Side-chain swaps in a minibinder against a Parcubacteria four-helix bundle protein

The starting design was an 85-residue, three-helix minibinder, modelled against the helices and an adjoining loop of its target, a four-helix bundle protein from the Parcubacteria group.

Target: MGYKDYKRGNYGSAAGAGQTRHWGGKFGSGTFTPKKPVRSFRDLEVYQKTLECSVLIDKDILPALEKVKDSRIEELSKNAMAIPLYISEGHSLRFADFGLALGYIEKALSGCNRMSVYLDHIKGTYGDKVKVDLIEDLINRYTVVRGKIFRLEQSWKKFMNQDKENKK

Starting design: MSKEELLREMKQSAIAARQYISNYYDHVHDEDELDPAEKAAVDKMWPLRVRLLQLIRAVENDEISLEDAAAEYARIVAEMQRVSD

Predicted starting complex, target first:
């Protein structure tokens, strides 16, 4: 975006960047520094999709049921928000504690199943008060994204197994 | 450069290489979305990281001189930079 040409193509030297503070200084400090920035959990499709579902629930489902006194409506909203939180925590921990990271991903998988059950119940109990087509759309979205979360978990396991084998 | 300083730099580069590789696995959940150029770079990065880990072990075990280790380390990092570009 605003990066400058002081990477200097062919000069490679520390002109203008090489003062005292230091986090690799500039390129050529002796450590491997990949050009592209490290991606964050925000770049994960499963994070984006589950957060989007949580927002739809809070904006379109909860207001339609605001006069209903049923604790399961609050549990729906809480569980929906917990899923992207679990994904972000799993991603953040994947190198520091892979077992705990998998635990968070497994909670996200379980959360998606829970969402389908809660939404089925809402449809059956309050179908006259909510957009049933939106409920059915949300159930489908959670079913699809659960599959993607499962594949992401398998991808992380593949990486870690190969990393373990490469250290032998 | 001291043994401790060389090991610190090598370990930092091994972490950076692991992060580079893992970014691919963080987003590979549909085969239709695979980027063949990115996969090829990751496939080249794996053995470079292995070479670096082996070098770290050799330095830790005093199986290689610091001068020879620093030279090999510089070659590994140069190759990692080329692969990541």
């Amino acid at each position: 975006m605003g990066y400058k040409d002081y990477k200097r193509g062919n000069y490679g030297s520390a002109a203008g960047a090489g003062q005292t503070r230091h986090w690799g200084g500039k390129f050529g400090s002796g450590t491997f520094t990949p050009k592209k920035p490290v991606r964050s959990f925000r770049d994960l499709e499963v994070y984006q999709k589950t957060l989007e579902c949580s927002v739809l629930i809070d904006k379109d489902i909860l207001p339609a049921l605001e006069k209903v006194k049923d604790s399961r409506i609050e549990e729906l909203s809480k569980n929906a928000m917990a899923i992207p939180l679990y994904i972000s925590e799993g991603h953040s921990l994947r190198f520091a504690d892979f077992g705990l990271a998998l635990g968070y991903i497994e909670k996200a998988l379980s959360g998606c199943n829970r969402m389908s059950v809660y939404l089925d119940h809402i449809k059956g109990t309050y179908g006259d008060k909510v957009k049933v087509d939106l409920i059915e759309d949300l159930i489908n979205r959670y079913t699809v994204v659960r599959g993607k979360i499962f594949r992401l978990e398998q991808s992380w396991k593949k990486f870690m197994n190969q990393d373990k084998e490469n250290k032998k | 450069m001291s043994k401790e300083e060389l090991l610190r730099e090598m370990k930092q580069s091994a972490i950076a290489a692991r992060q580079y590789i893992s970014n691919y696995y963080d987003h590979v959940h549909d085969e239709d979305e695979l980027d063949p150029a990115e996969k090829a770079a990751v496939d080249k990065m794996w053995p470079l990281r292995v070479r670096l880990l082996q070098l770290i072990r050799a330095v830790e075990n005093d199986e290689i001189s610091l001068e020879d280790a620093a030279a090999e380390y510089a070659r590994i990092v140069a190759e990692m930079q080329r692969v990541s570009d």

Side chains from all three binder helices surrounded F32 in the target loop. Binder helices 1 and 2 also covered target F159, while binder D26 met a polar cluster formed by target H91, R94 and W156. All structures and outcomes were computational predictions, not measurements. Each step applied swaps to the running best, initially the starting design, and these were carried forward only if predicted binding improved.

1. S13Q and Q81Y changed residues in helices 1 and 3 that lay against target F32 and hydrogen-bonded to the backbone of target F32 and T33, respectively. Predicted affinity was greatly diminished versus the running best. The variant could not be placed reliably, so no contacts were available to explain the loss.

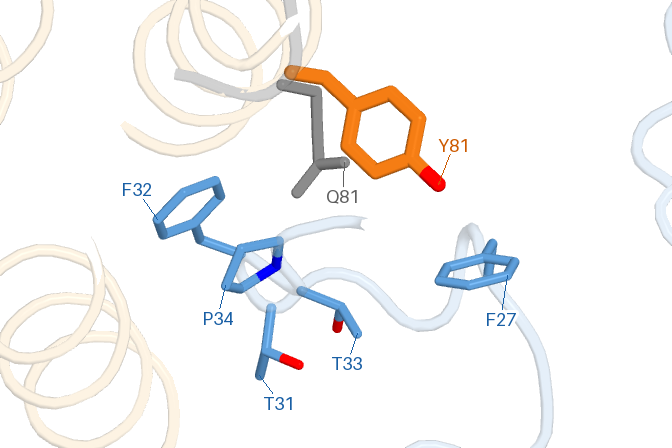
Q81Y overlaid on the earlier pose, with the old side chain gray, the new one orange and target residues, including T31, F32 and T33, blue. In every panel, a dashed line is a polar contact in that particular model; a bond that most other predictions lack is treated as absent in the text.

2. H29D replaced a loop histidine that touched target E45, K148 and R151, and W46F replaced a helix 2 tryptophan spanning target F159, Q162, D163 and N166. Following these swaps, the target was predicted to be bound far worse than by the running best. No dependable pose emerged. Repulsion from target E45 or reduced coverage by the smaller ring may have contributed.

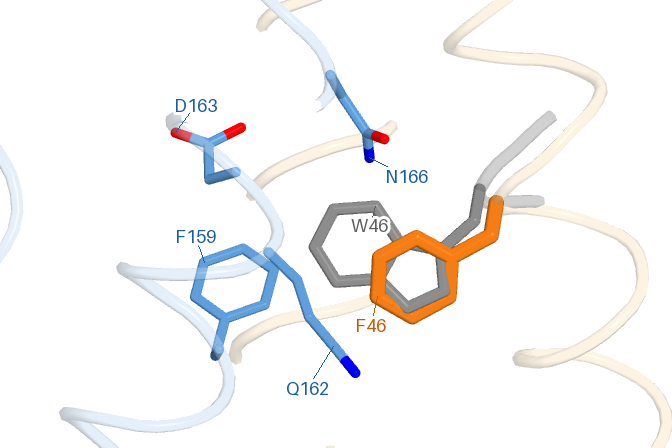
W46F beside target F159, Q162, D163 and N166.

3. Q12M, D26E, R57H and M80I came together. Binder D26 had hydrogen-bonded to target H91 and W156 and formed a salt bridge with R94. Binder M80 had rested on target F32, while Q12 and R57 only grazed target T31 and K167. The swaps made predicted binding much weaker, and the pose was uncertain. Glutamate may have been too long for the polar cluster, although its effect was not isolated.

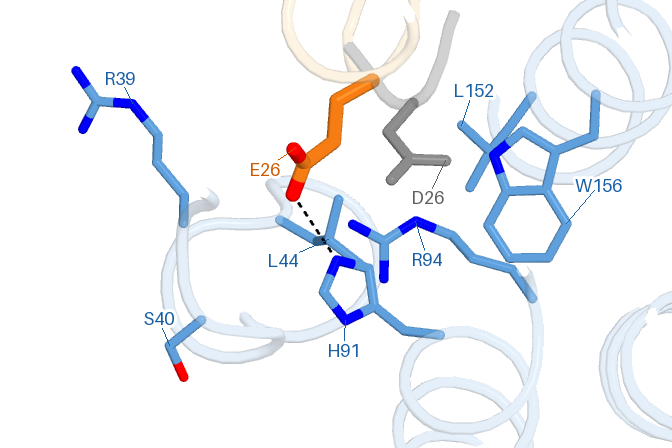
D26E among target L44, H91, R94 and W156.

4. D26S removed the carboxylate from that same cluster, and S84D added one in helix 3, where serine had touched target F32 and P34. Once both were introduced, the design became a weaker binder in the prediction. In a shifted pose, D84 bonded to the target loop backbone. S26 hydrogen-bonded to target R94 but lacked the salt bridge and the bond to target H91, losses that plausibly outweighed the gains.

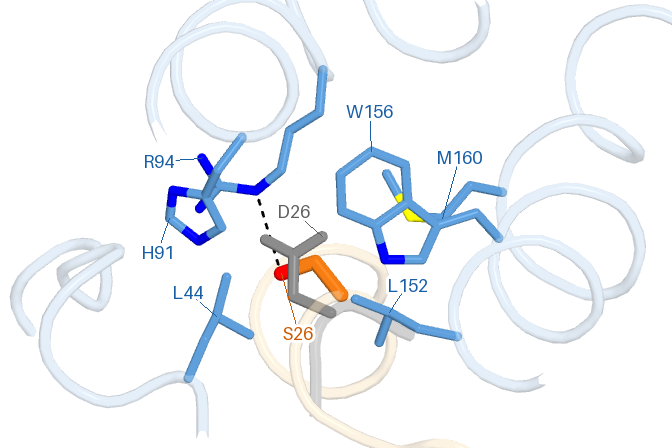
D26S with target H91, R94, W156 and M160.

5. Y25H altered a helix 1 residue that contacted target S155 and F159, and Q81Y replaced the glutamine beside target F32 and T33. With this pair, modelled binding weakened. H25 added a hydrogen bond to target S155 and Y81 one to the backbone of target T31, while binder E9 lost touch with T31. These contacts did not readily explain the decline.

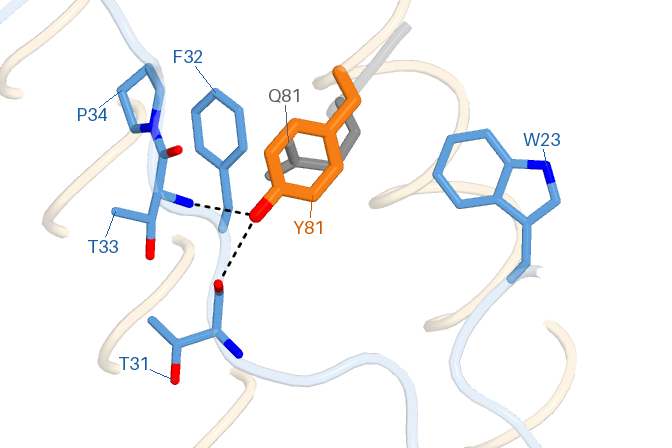
Q81Y near target W23, T31, F32 and T33.

6. Q12T, A16F and S22M in helix 1 accompanied W46Y. Q12 had brushed target T31, A16 had faced target F32, S22 had met target F95 and F159, and W46 had covered target F159 and its neighbors. Computed affinity fell far below that of the running best. F16 and M22 reached additional target residues, Y46 lost target D163, and the pose moved. Bulk at two formerly small positions may have displaced the binder.

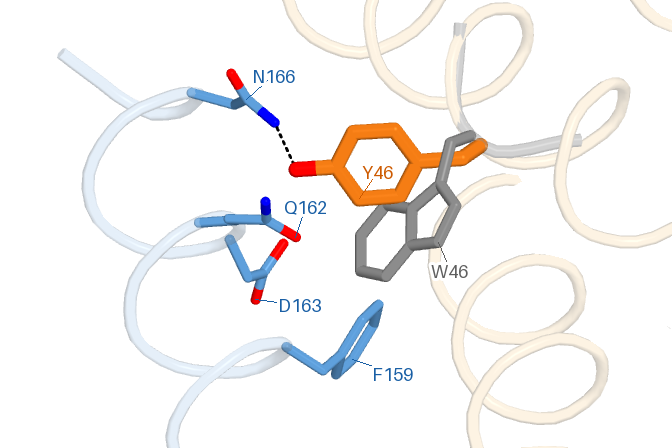
W46Y near target F159, Q162, D163 and N166, with the old binder overlaid on the new pose.

7. V77R and S84E put long, charged side chains at two helix 3 positions that had bordered target F32. Following the swaps, the target was expected to be bound much less well. The binder found no reliable placement, possibly because charge and bulk suited the pocket around that phenyl ring poorly.

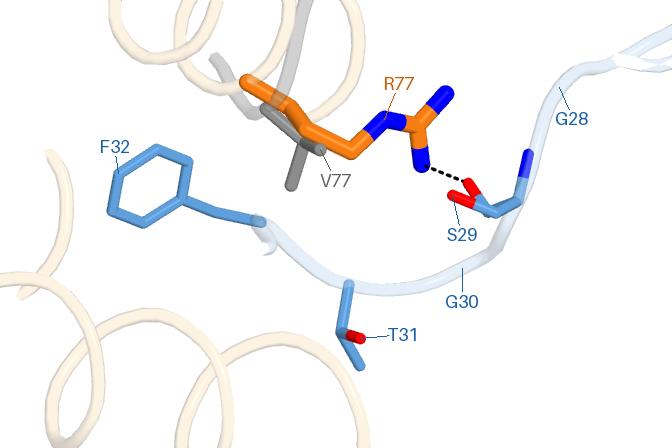
V77R beside target G30, T31 and F32.

8. E9Y, H29M, M45I and L53F were combined. Binder E9, M45 and L53 had touched target T31, F32 and K167, respectively, and H29 had hydrogen-bonded to target E45. The combination made predicted binding weaker. Y9 reached target W23, but M29 kept only its backbone bond to target R151, and binder I45 and V77 had little hold on target F32. Either the missing E45 bond or the looser pocket could have been responsible.

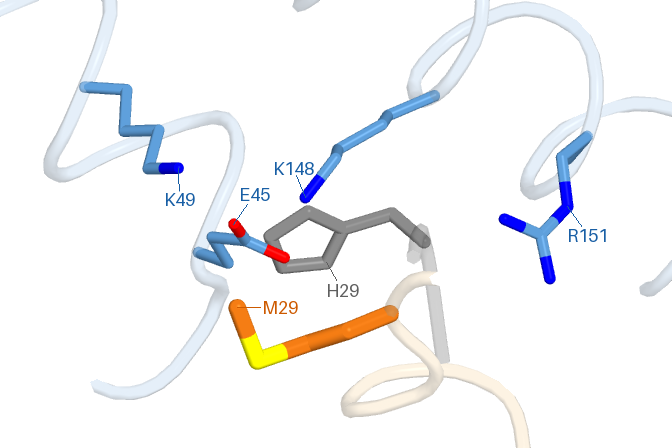
H29M near target E45, K148 and R151, with the old binder overlaid on the new pose.

9. R18N, D26E, Y73F and V77S spanned the interface. R18 had lain on target F95 and F159, D26 had occupied the polar cluster, Y73 had bonded to the backbone of target G30, and V77 had touched target F32. Once these swaps were introduced, the design became a far weaker predicted binder. Its pose was unresolved, leaving the cause open, though phenylalanine lacked the tyrosine hydroxyl that had probably engaged target G30.

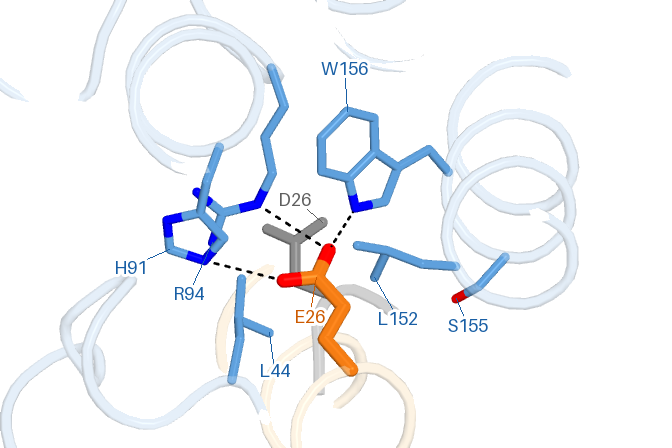
D26E with target H91, R94, S155 and W156.

10. R18F, V50Q, Y73N and Q81F replaced residues whose target partners included F95, N166, G30 and T33, respectively. With these swaps, computed binding weakened sharply. No trustworthy pose was obtained. Losing the hydrogen bonds from binder Y73 and Q81 to the target loop backbone was one possible cause.

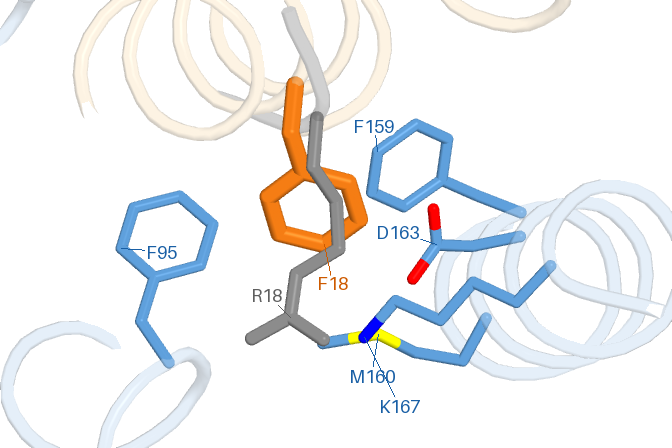
R18F near target F95, F159, M160 and D163.

11. S22E introduced an acid where serine had faced target F95 and F159, and V50G removed a helix 2 side chain that touched target N166. Predicted affinity was greatly diminished relative to the running best. The binder shifted, with E22 against both rings and G50 making no lasting contact. Crowding a charge against aromatic rings was probably costly, and glycine may have loosened helix 2.

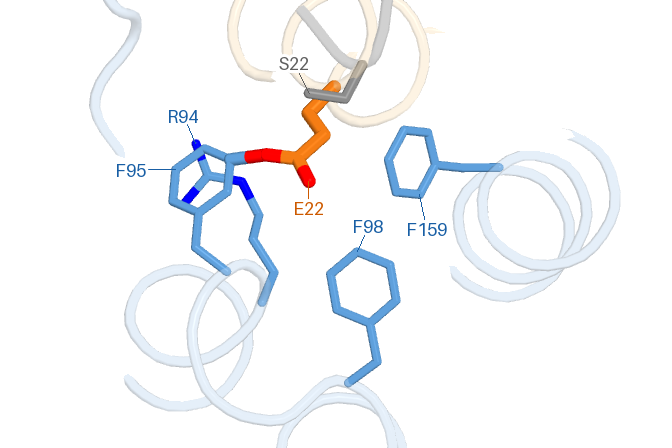
S22E beside target R94, F95, F98 and F159.

12. A16L enlarged the alanine next to target F32, and R49M replaced a helix 2 arginine that paired with target D163 but lay near the like charge of K167. Following these swaps, the target was predicted to be bound far worse. The binding geometry was uncertain, but crowding of target F32 and loss of the salt bridge were both plausible reasons.

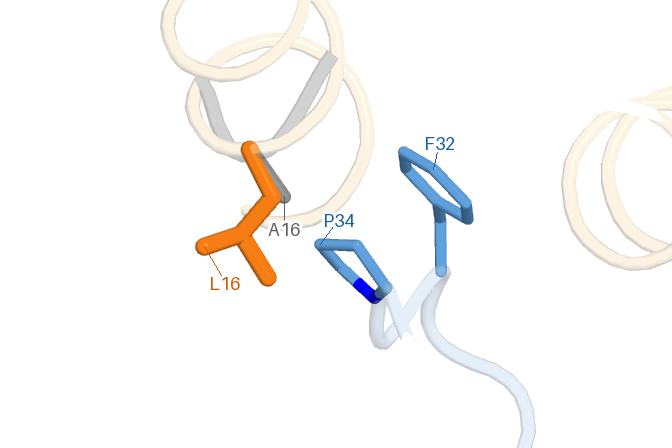
A16L near target F32 and P34, with the variant overlaid on the earlier pose.

13. Q19I, S22G and N23S in helix 1 were joined by E31P in the following loop. S22 had rested on target F95 and F159, Q19 had skimmed target V38 and F95, N23 had skimmed target P37 and R39, and E31 had no stable partner. The swaps made predicted binding stronger, and this variant became the running best. I19 settled on target F95, S23 hydrogen-bonded to target R94, G22 only brushed the two rings, and P31 made no steady contact. Binder R18 also gained a bond to the backbone of target F95, and Y20 reached target F32 and P34. Trimming position 22 may have let helix 1 seat better, although no swap was tested alone.

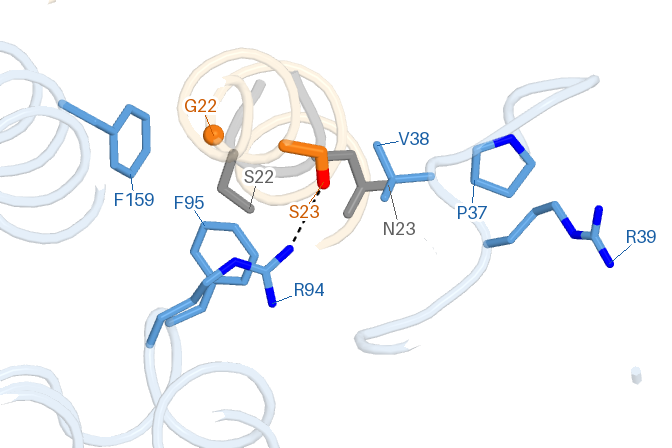
N23S and S22G near target R39, R94, F95 and F159.

14. R18F and H27L both fell in helix 1. In the running best, R18 had bonded to the backbone of target F95, touched F159 and paired with D163, while binder H27 had grazed target S155. Once the pair was introduced, the design became a tighter binder in the prediction, and both swaps were carried forward. F18 lay against target F95, F159, M160 and D163, and L27 against target R39, although binder S23 lost its bond to target R94. Covering the largely hydrophobic patch plausibly repaid the lost polar contacts. R18F had also appeared in step 10, so the accompanying swaps or the background evidently mattered.

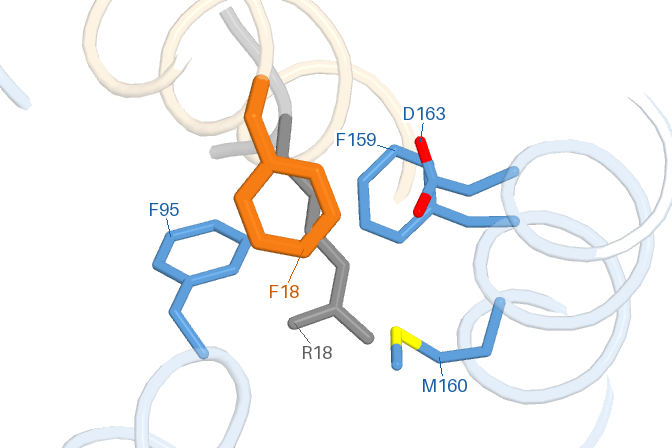
R18F among target F95, F159, M160 and D163.

15. L53R replaced a helix 2 leucine resting on target K167, and S84N enlarged the serine beside target F32. With these swaps, modelled binding weakened greatly, and neither was kept. N84 bonded to the backbone of target T33 and K35, but R53 had no steady partner, and binder Q81 and D26 lost target F32 and L44, respectively. Arginine may have been repelled by the lysine, or asparagine may have disturbed the pocket.

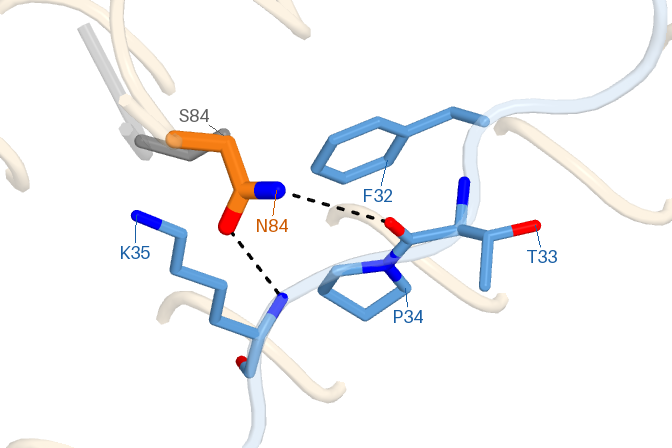
S84N beside target F32, T33, P34 and K35.

16. E9Q, Q12A, I19E and D30G were applied together. E9 had touched target T31 and Q12 had grazed it, I19 had lain on target Y11 and F95, and D30 had sat near the like charge of target E45. Predicted affinity was roughly retained, and the running best stayed in place. The pose shifted, with Q9 still on target T31 and E19 still on target F95, though not Y11. These positions may have been tolerant, or relief of the repulsion may have offset lost packing.

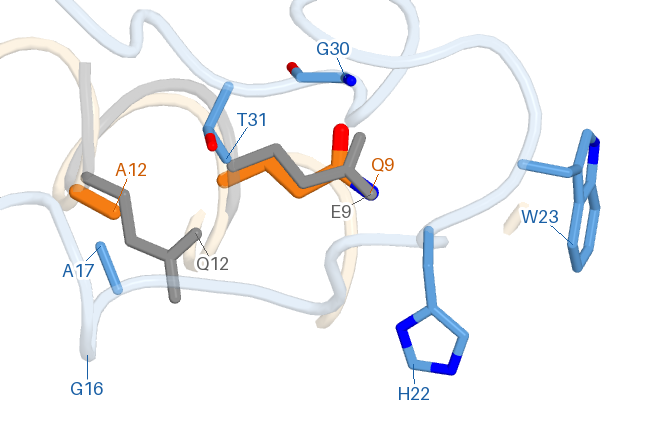
E9Q and Q12A near target W23, G30 and T31.

The best design overall came from step 14 and carried R18F, Q19I, S22G, N23S, H27L and E31P. It was predicted to bind far better than the starting design, with a confidently modelled interface.

Final design: MSKEELLREMKQSAIAAFIYIGSYYDLVHDPDELDPAEKAAVDKMWPLRVRLLQLIRAVENDEISLEDAAAEYARIVAEMQRVSD

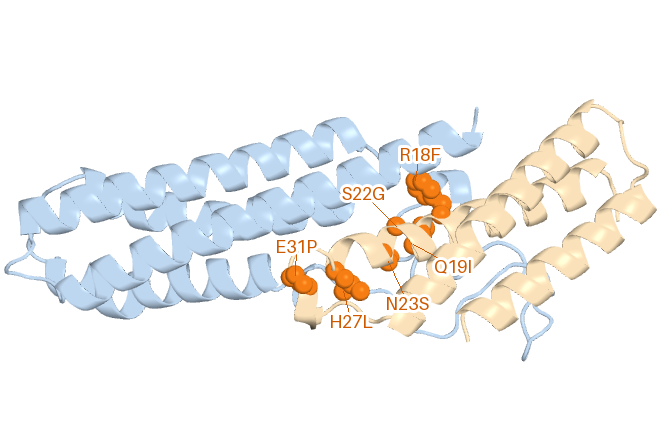
The final complex, with the target pale blue, the binder pale orange and side chains that differ from the start as orange spheres.

The predictions favored a binder that held three parts of this target. The first was the patch of target F95, F159 and M160, covered by the hydrophobic and aromatic binder residues F18, I19, I21, Y25 and W46, with a very small residue at position 22. The second was the cluster of target H91, R94 and W156, which suited aspartate at binder position 26, as every variant with glutamate or serine there fared worse. The third was the loop around target F32, enclosed by small binder residues (S13, A16, A17 and S84) and larger, mostly nonpolar ones (Y20, M45 and M80), while S13, Y73 and Q81 hydrogen-bonded to its backbone. At the edges, binder R49 paired with target D163, and L27 and L53 lay against target R39 and K167.

Because swaps always came in groups, preferences at single positions remained inferences. Within that limit, the predictions disfavored larger side chains at binder positions 16, 22 and 84, aromatic rings at 81, smaller rings at 46, and replacement of D26, H29, V50, L53, Y73 or V77. They favored keeping the F32 pocket and the aspartate anchor intact while adding nonpolar coverage along helix 1.